Interviewer: The target is a DUF4219 domain-containing protein from Ananas comosus var. bracteatus.

Target sequence: MALNRMIQPQLPKFTGKNFDYWSIQIKCLFSSQKLWDIVKDGFKDVTDSEFEILTAAKKEALKDCRKKDRKALFFLYQAVDEAIFERLSNAKIAKEAWDMLERVIEVQIK

Starting minibinder: MLSPAEIIVKELKKFGGGFIEQVTESPDSVNLYSKELASEEEAKEAKEILRKIYEKNKDLFEKLIIKQPKLDDKYYLVIEFRKRPQ

Designer: Every structure and outcome here is a computed prediction, with no laboratory measurement behind it.

Interviewer: The first step changes the binder's glutamate 80 to isoleucine, in its fourth strand. What happens?

Designer: The edit is predicted to be very harmful. Glu80 forms a salt bridge with the target's Lys13, and the variant has no reliable binding pose. Isoleucine cannot pair with a positive charge, which may explain the loss.

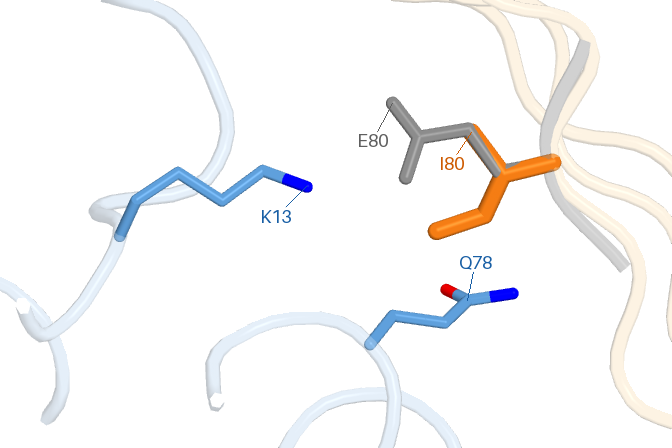
Glutamate 80 to isoleucine is overlaid on the earlier pose, with the old side chain gray, the new one orange, and target Lys13 and Gln78 blue. Each close-up shows one of several predicted models, with close polar atoms joined by dashes; the discussion ignores those that don't recur across predictions.

Interviewer: What about glutamine 22 to methionine, in the first strand?

Designer: That is a much poorer predicted binder. Gln22 only grazes the target's Ala2, yet with methionine the binder cannot be placed confidently. So faint a contact doesn't explain the result.

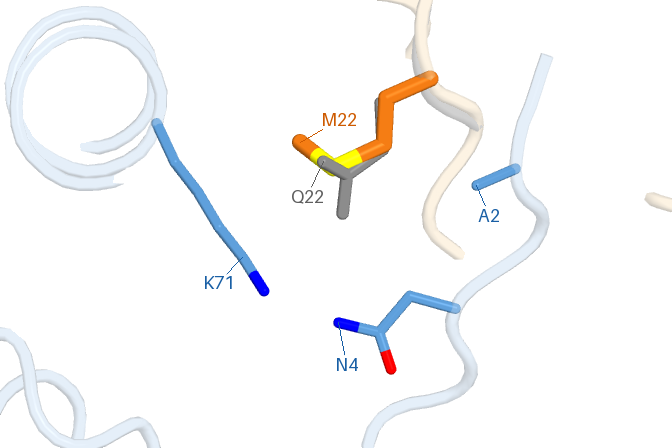
Glutamine 22 to methionine is overlaid on the earlier pose near target Ala2, Asn4 and Lys71.

Interviewer: And glutamate 80 to tyrosine?

Designer: It is predicted to be very harmful, again leaving no dependable pose. Tyrosine can form hydrogen bonds, but like isoleucine it lacks the charge to pair with target Lys13. Together they suggest that the negative charge matters.

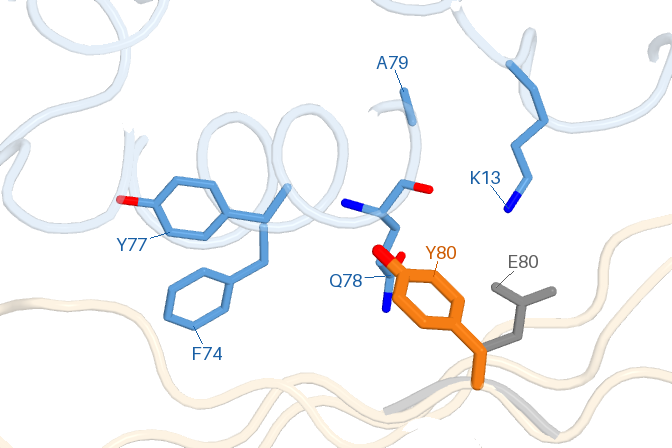
Glutamate 80 to tyrosine is overlaid on the earlier pose near target Lys13, Tyr77 and Gln78.

Interviewer: The next step combines leucine 71 to histidine, in a loop, with isoleucine 79 to valine, in the fourth strand.

Designer: The pair gives a poorer predicted binder. Leu71 rests against target Asn90, whereas histidine meets target Leu73 and hydrogen bonds to Tyr77. Val79 loses isoleucine's backbone hydrogen bond to target Gln78. Other contacts shift too, and the binder's Leu32 and Lys70 lose backbone bonds to target Gln78 and Ser89. The losses seem to outweigh the gains, though neither edit can be singled out.

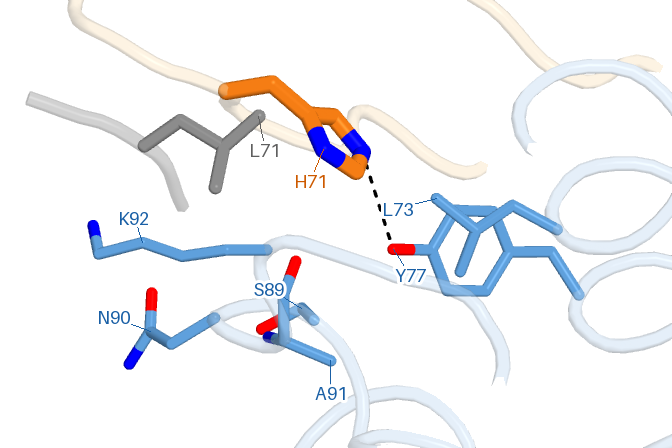
Leucine 71 to histidine is shown with target Leu73, Tyr77 and Asn90.

Interviewer: How does proline 69 to arginine fare, in the same loop?

Designer: The prediction is that it is very harmful. Pro69 lies against target Tyr77, and with arginine the pose becomes uncertain. Proline's ring both stiffens a loop and suits an aromatic neighbor, so a flexible, charged replacement may sacrifice shape and packing together.

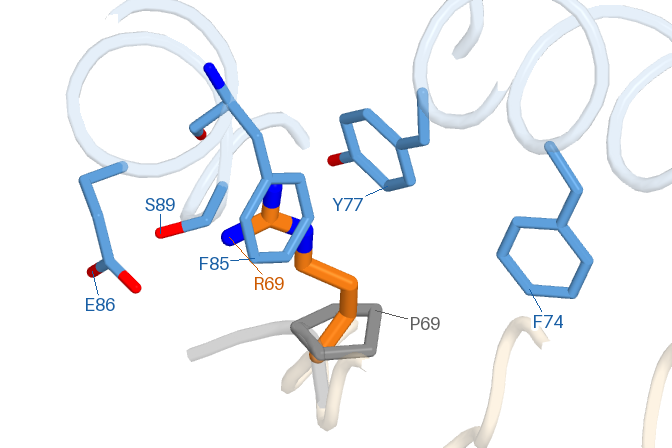
Proline 69 to arginine is overlaid on the earlier pose near target Tyr77 and Phe85.

Interviewer: What about isoleucine 79 to threonine alone?

Designer: This is a far poorer predicted binder, with no convincing pose. Ile79 bonds to target Gln78 through its backbone, which threonine also has. Perhaps the larger hydrophobic side chain supports the binder's own fold and keeps that strand in position.

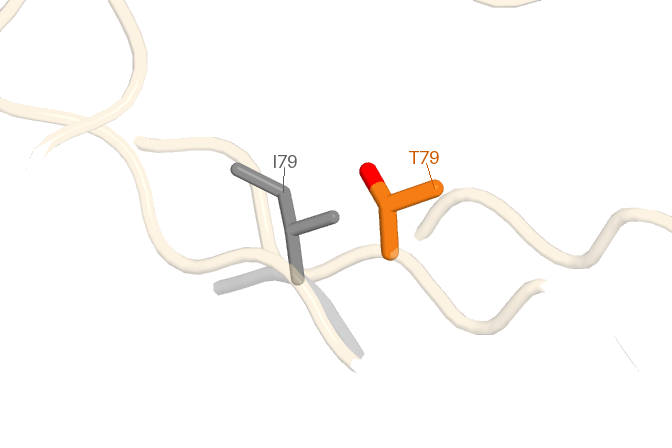
Isoleucine 79 to threonine is shown, with no target residue close enough to draw.

Interviewer: Now glutamine 22 to asparagine, together with tyrosine 33 to leucine in the second strand?

Designer: Together they are predicted to be harmful. Tyr33 packs against target Lys71 and Phe74, while the smaller leucine keeps only Phe74. Asn22 brushes target Met6 and Phe74 instead of Ala2. Despite some new contacts, the binder's Tyr76 leaves target Phe74, and its Leu32 and Val78 leave target Gln78. Thinner coverage of this helix is a plausible cause, and either edit could be responsible.

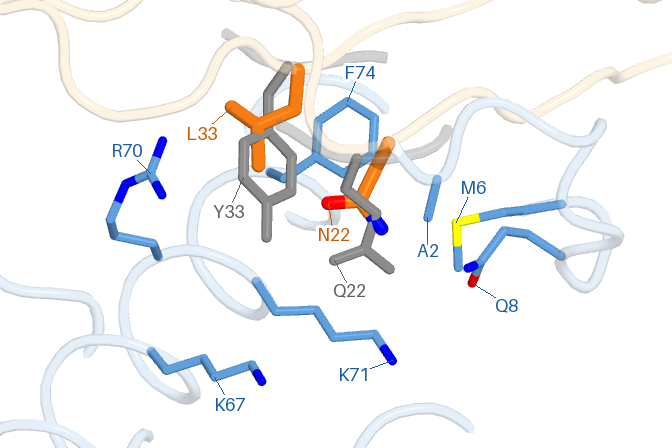
Tyrosine 33 to leucine and glutamine 22 to asparagine are shown with target Ala2, Met6, Lys71 and Phe74.

Interviewer: And isoleucine 65 to lysine, in the third strand, with leucine 71 to isoleucine?

Designer: The result is a much poorer predicted binder. Ile65 sits at the fringe of target Glu82 and Leu71 against target Asn90, but the variant has no trustworthy pose. Lysine beside glutamate might look attractive, yet the pair shows no benefit, and the contacts don't reveal which edit does the damage.

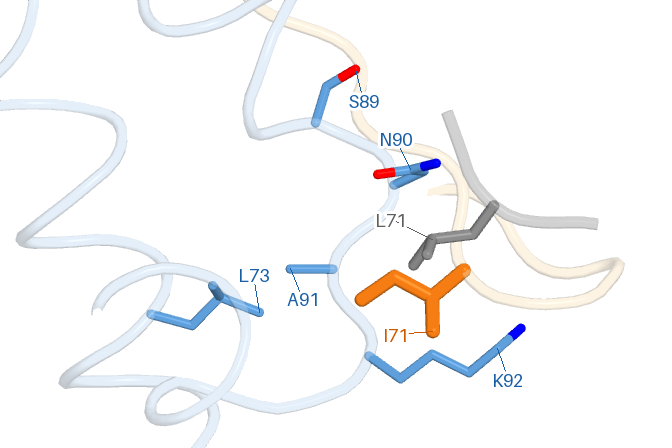
Leucine 71 to isoleucine is overlaid on the earlier pose near target Leu73, Ser89 and Asn90.

Interviewer: What follows from two loop edits, aspartate 28 to asparagine and proline 69 to alanine?

Designer: They are predicted to be very harmful, and the pose is left in doubt. Asp28 holds target Gln10 through packing and hydrogen bonds, while Pro69 covers target Tyr77. Alanine, like arginine earlier, removes the proline ring, but this step cannot separate that from the change at position 28.

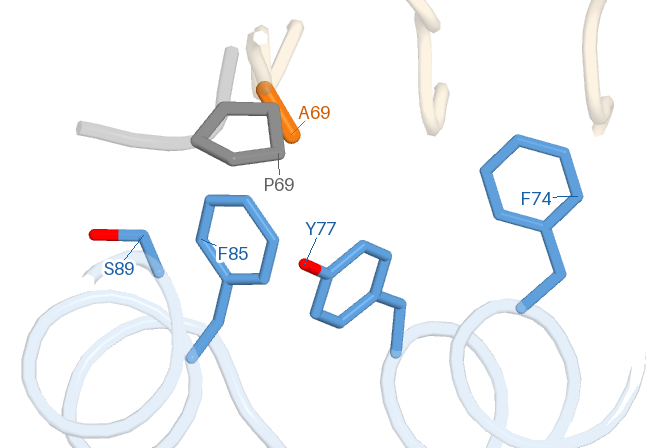
Proline 69 to alanine is shown with target Tyr77 and Phe85.

Interviewer: How about lysine 67 to valine, in the third strand?

Designer: Valine makes a far poorer predicted binder, without a settled pose. The binder's Lys67 packs along target Phe85 and hydrogen bonds to the backbone of target Tyr77 and Val80. A long chain ending in an amino group can do both jobs, whereas valine is short and has no side-chain donor.

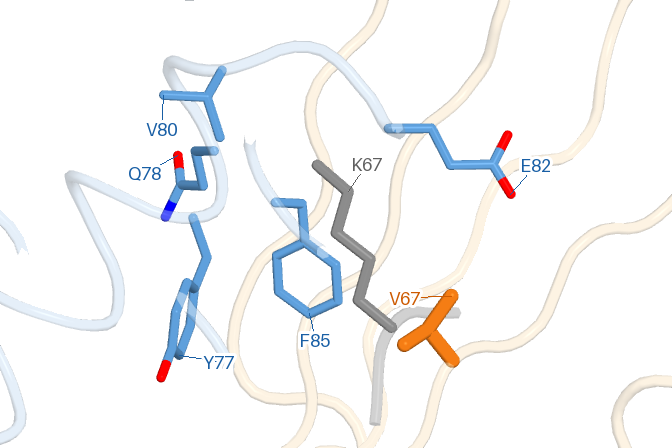
Lysine 67 to valine is shown with target Tyr77, Val80 and Phe85.

Interviewer: And glutamate 25 to aspartate, in the first strand?

Designer: That is predicted to be harmless, with no clear gain. Glu25 has a salt bridge to target Arg5 and a backbone bond to Met6. The shorter aspartate gives these up and packs against target Ile7, so this salt bridge appears dispensable. The starting design remains the running best.

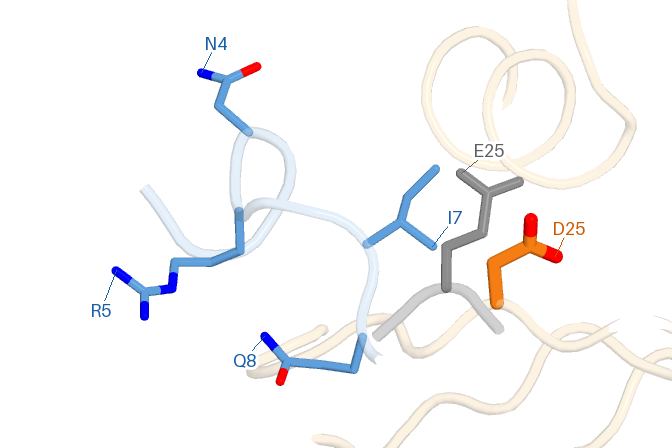
Glutamate 25 to aspartate is shown with target Arg5 and Ile7.

Interviewer: What about lysine 67 to isoleucine with isoleucine 79 to glutamine?

Designer: The combination is predicted to be very harmful, and no credible pose emerges. Isoleucine cannot supply lysine's hydrogen bonds to the target backbone, and glutamine puts a polar group on the strand that bonds to target Gln78. Both positions have already proved sensitive alone, so either could account for it.

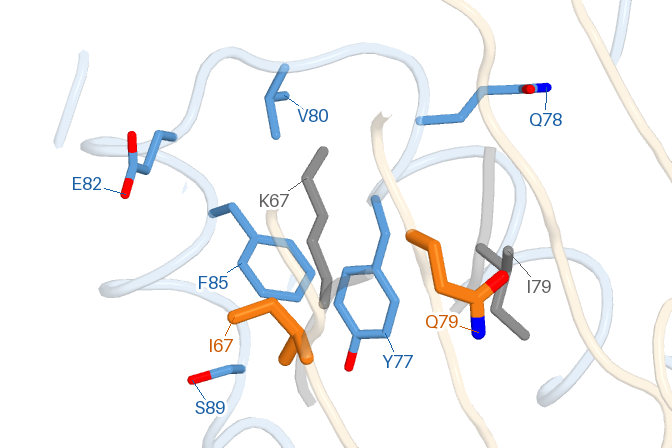
Lysine 67 to isoleucine and isoleucine 79 to glutamine are shown with target Tyr77, Gln78, Val80 and Phe85.

Interviewer: Next comes alanine 5 to methionine, in the first helix, with leucine 71 to methionine.

Designer: This is a better predicted binder, and it becomes the running best. Ala5 hardly reaches target Leu3, while the longer Met5 packs against target Ile7. Met71 trades leucine's contact with target Asn90 for light touches on Leu73, Phe74 and Ala91. Contacts along the target's N-terminal stretch rearrange, and the binder's Glu6 and Glu21 lose salt bridges to target Arg5 and Arg70. Flexible, hydrophobic methionine may adapt well to these surfaces, but the credit belongs to the pair.

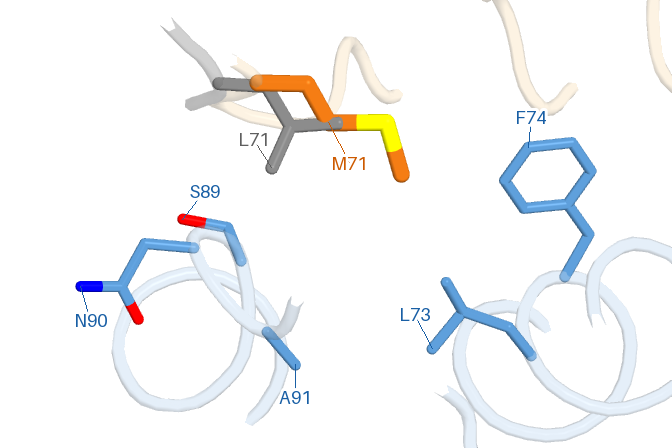
Leucine 71 to methionine is shown with target Leu73, Phe74, Asn90 and Ala91.

Interviewer: On that design, what does serine 26 to tyrosine do, in the first strand?

Designer: It is predicted to be helpful and joins both methionines in the running best. Ser26 packs only against target Gln8, whereas tyrosine extends to Gln10 and Leu11 as well. The broad ring probably helps by covering loop surface that serine cannot reach. Nearby, the binder's Met5 gains contact with target Arg5, and its Glu21 switches backbone partner from target Asn4 to Ala2.

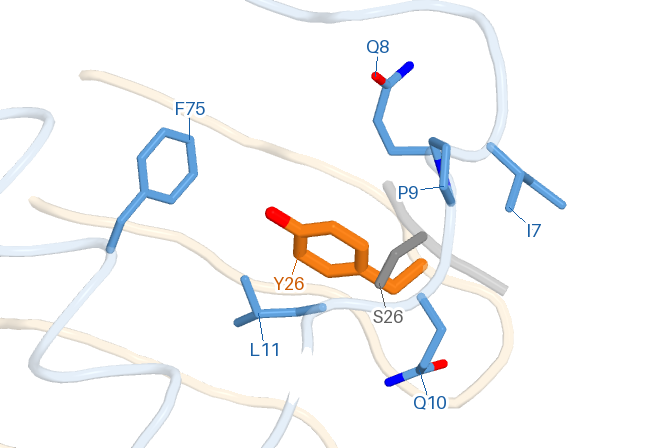
Serine 26 to tyrosine is shown with target Gln8, Gln10 and Leu11.

Interviewer: And aspartate 28 to glutamate with lysine 67 to tyrosine?

Designer: That makes a much poorer predicted binder, with no secure pose. In the running best, Asp28 meets target Gln10, and Lys67 lies against target Glu82 and Phe85 while bonding to the backbone of Tyr77 and Val80. A rigid ring is unlikely to reproduce lysine's geometry, though the longer acid at position 28 may also contribute.

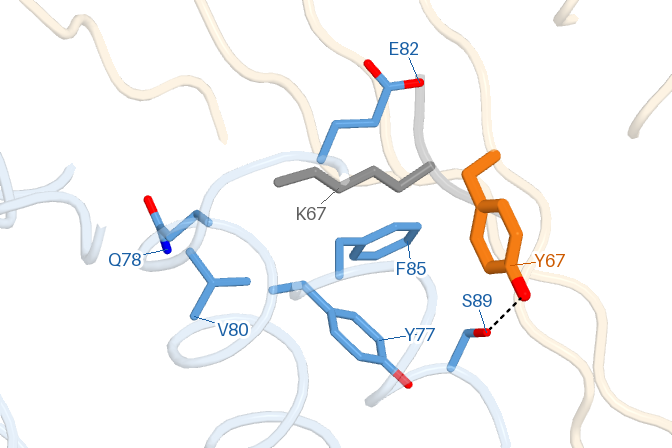
Lysine 67 to tyrosine is shown with target Tyr77, Val80, Glu82 and Phe85.

Interviewer: What about aspartate 28 to asparagine by itself?

Designer: The edit is predicted to be harmless, leaving the running best as it is. Asparagine still packs against target Gln10, with a side-chain hydrogen bond in place of the backbone one. The charge seems unnecessary, which points toward proline 69 to alanine as the trouble in the earlier pair, although that was on a different background.

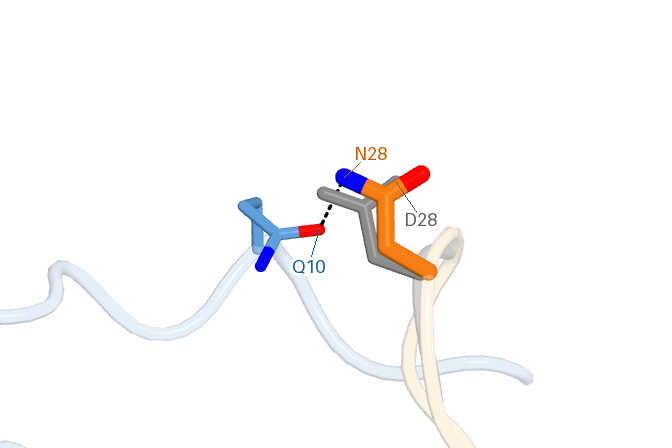
Aspartate 28 to asparagine is shown with target Gln10.

Interviewer: How does methionine 71 to lysine turn out?

Designer: It is predicted to be very harmful. Met71 only skims target Leu73 and Ala91, yet lysine leaves the binder's placement unresolved. A positive charge may sit badly beside these nonpolar residues and the nearby target Arg70 and Lys92.

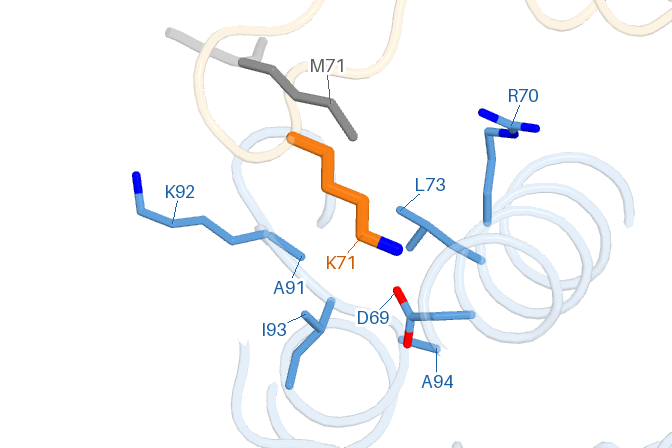
Methionine 71 to lysine is overlaid on the earlier pose near target Arg70, Leu73, Ala91 and Lys92.

Interviewer: And glutamate 21 to aspartate, in the first strand?

Designer: This is neither a better nor a poorer predicted binder, and it isn't kept. Glu21 has regained its salt bridge to target Arg70 in the running best. Aspartate loses it but retains the backbone bond to target Ala2, suggesting that strand pairing matters more here.

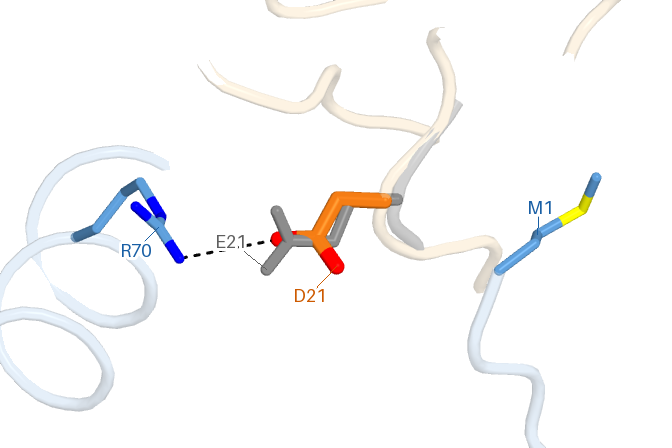
Glutamate 21 to aspartate is shown with target Met1 and Arg70.

Interviewer: Which design is best overall?

Designer: The one carrying alanine 5 to methionine, serine 26 to tyrosine and leucine 71 to methionine. It is a far better predicted binder than the start, with a confidently modelled interface.

Final sequence: MLSPMEIIVKELKKFGGGFIEQVTEYPDSVNLYSKELASEEEAKEAKEILRKIYEKNKDLFEKLIIKQPKMDDKYYLVIEFRKRPQ

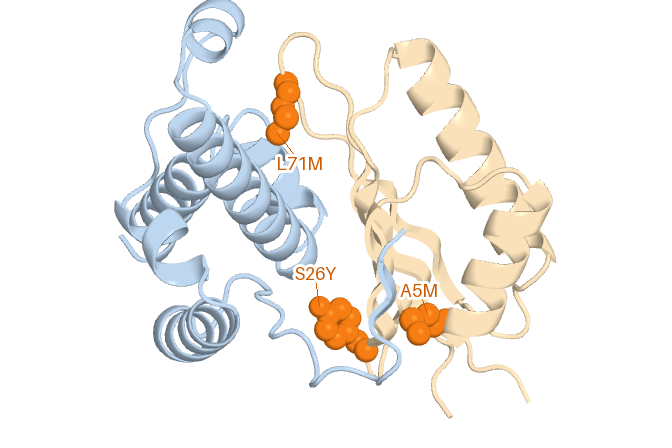
The final complex is shown with the target pale blue, the binder pale orange, and the changed side chains as orange spheres.

Interviewer: What does this target want from a binder?

Designer: The predictions favor a strand running along the target's N-terminal stretch, with backbone bonds from binder positions 21, 23 and 25, and a broad side chain like Tyr26 over target Gln8, Gln10 and Leu11. Against the target's helices, they favor the binder's Lys67 reaching the backbone of target Tyr77 and Val80, and its Pro69 on target Tyr77 and Phe85. The binder's Tyr33, Tyr76 and Val78 cover target Phe74, while its Glu80 supplies the charge for target Lys13. Methionines at binder positions 5 and 71 are favored as a pair.

Aspartate is tolerated at binder positions 21 and 25, and asparagine at 28. The predictions argue against replacing the binder's Lys67, Pro69 or Glu80, making position 79 polar, or placing lysine at 71 or methionine at 22, even where the original side chain makes little contact with the target.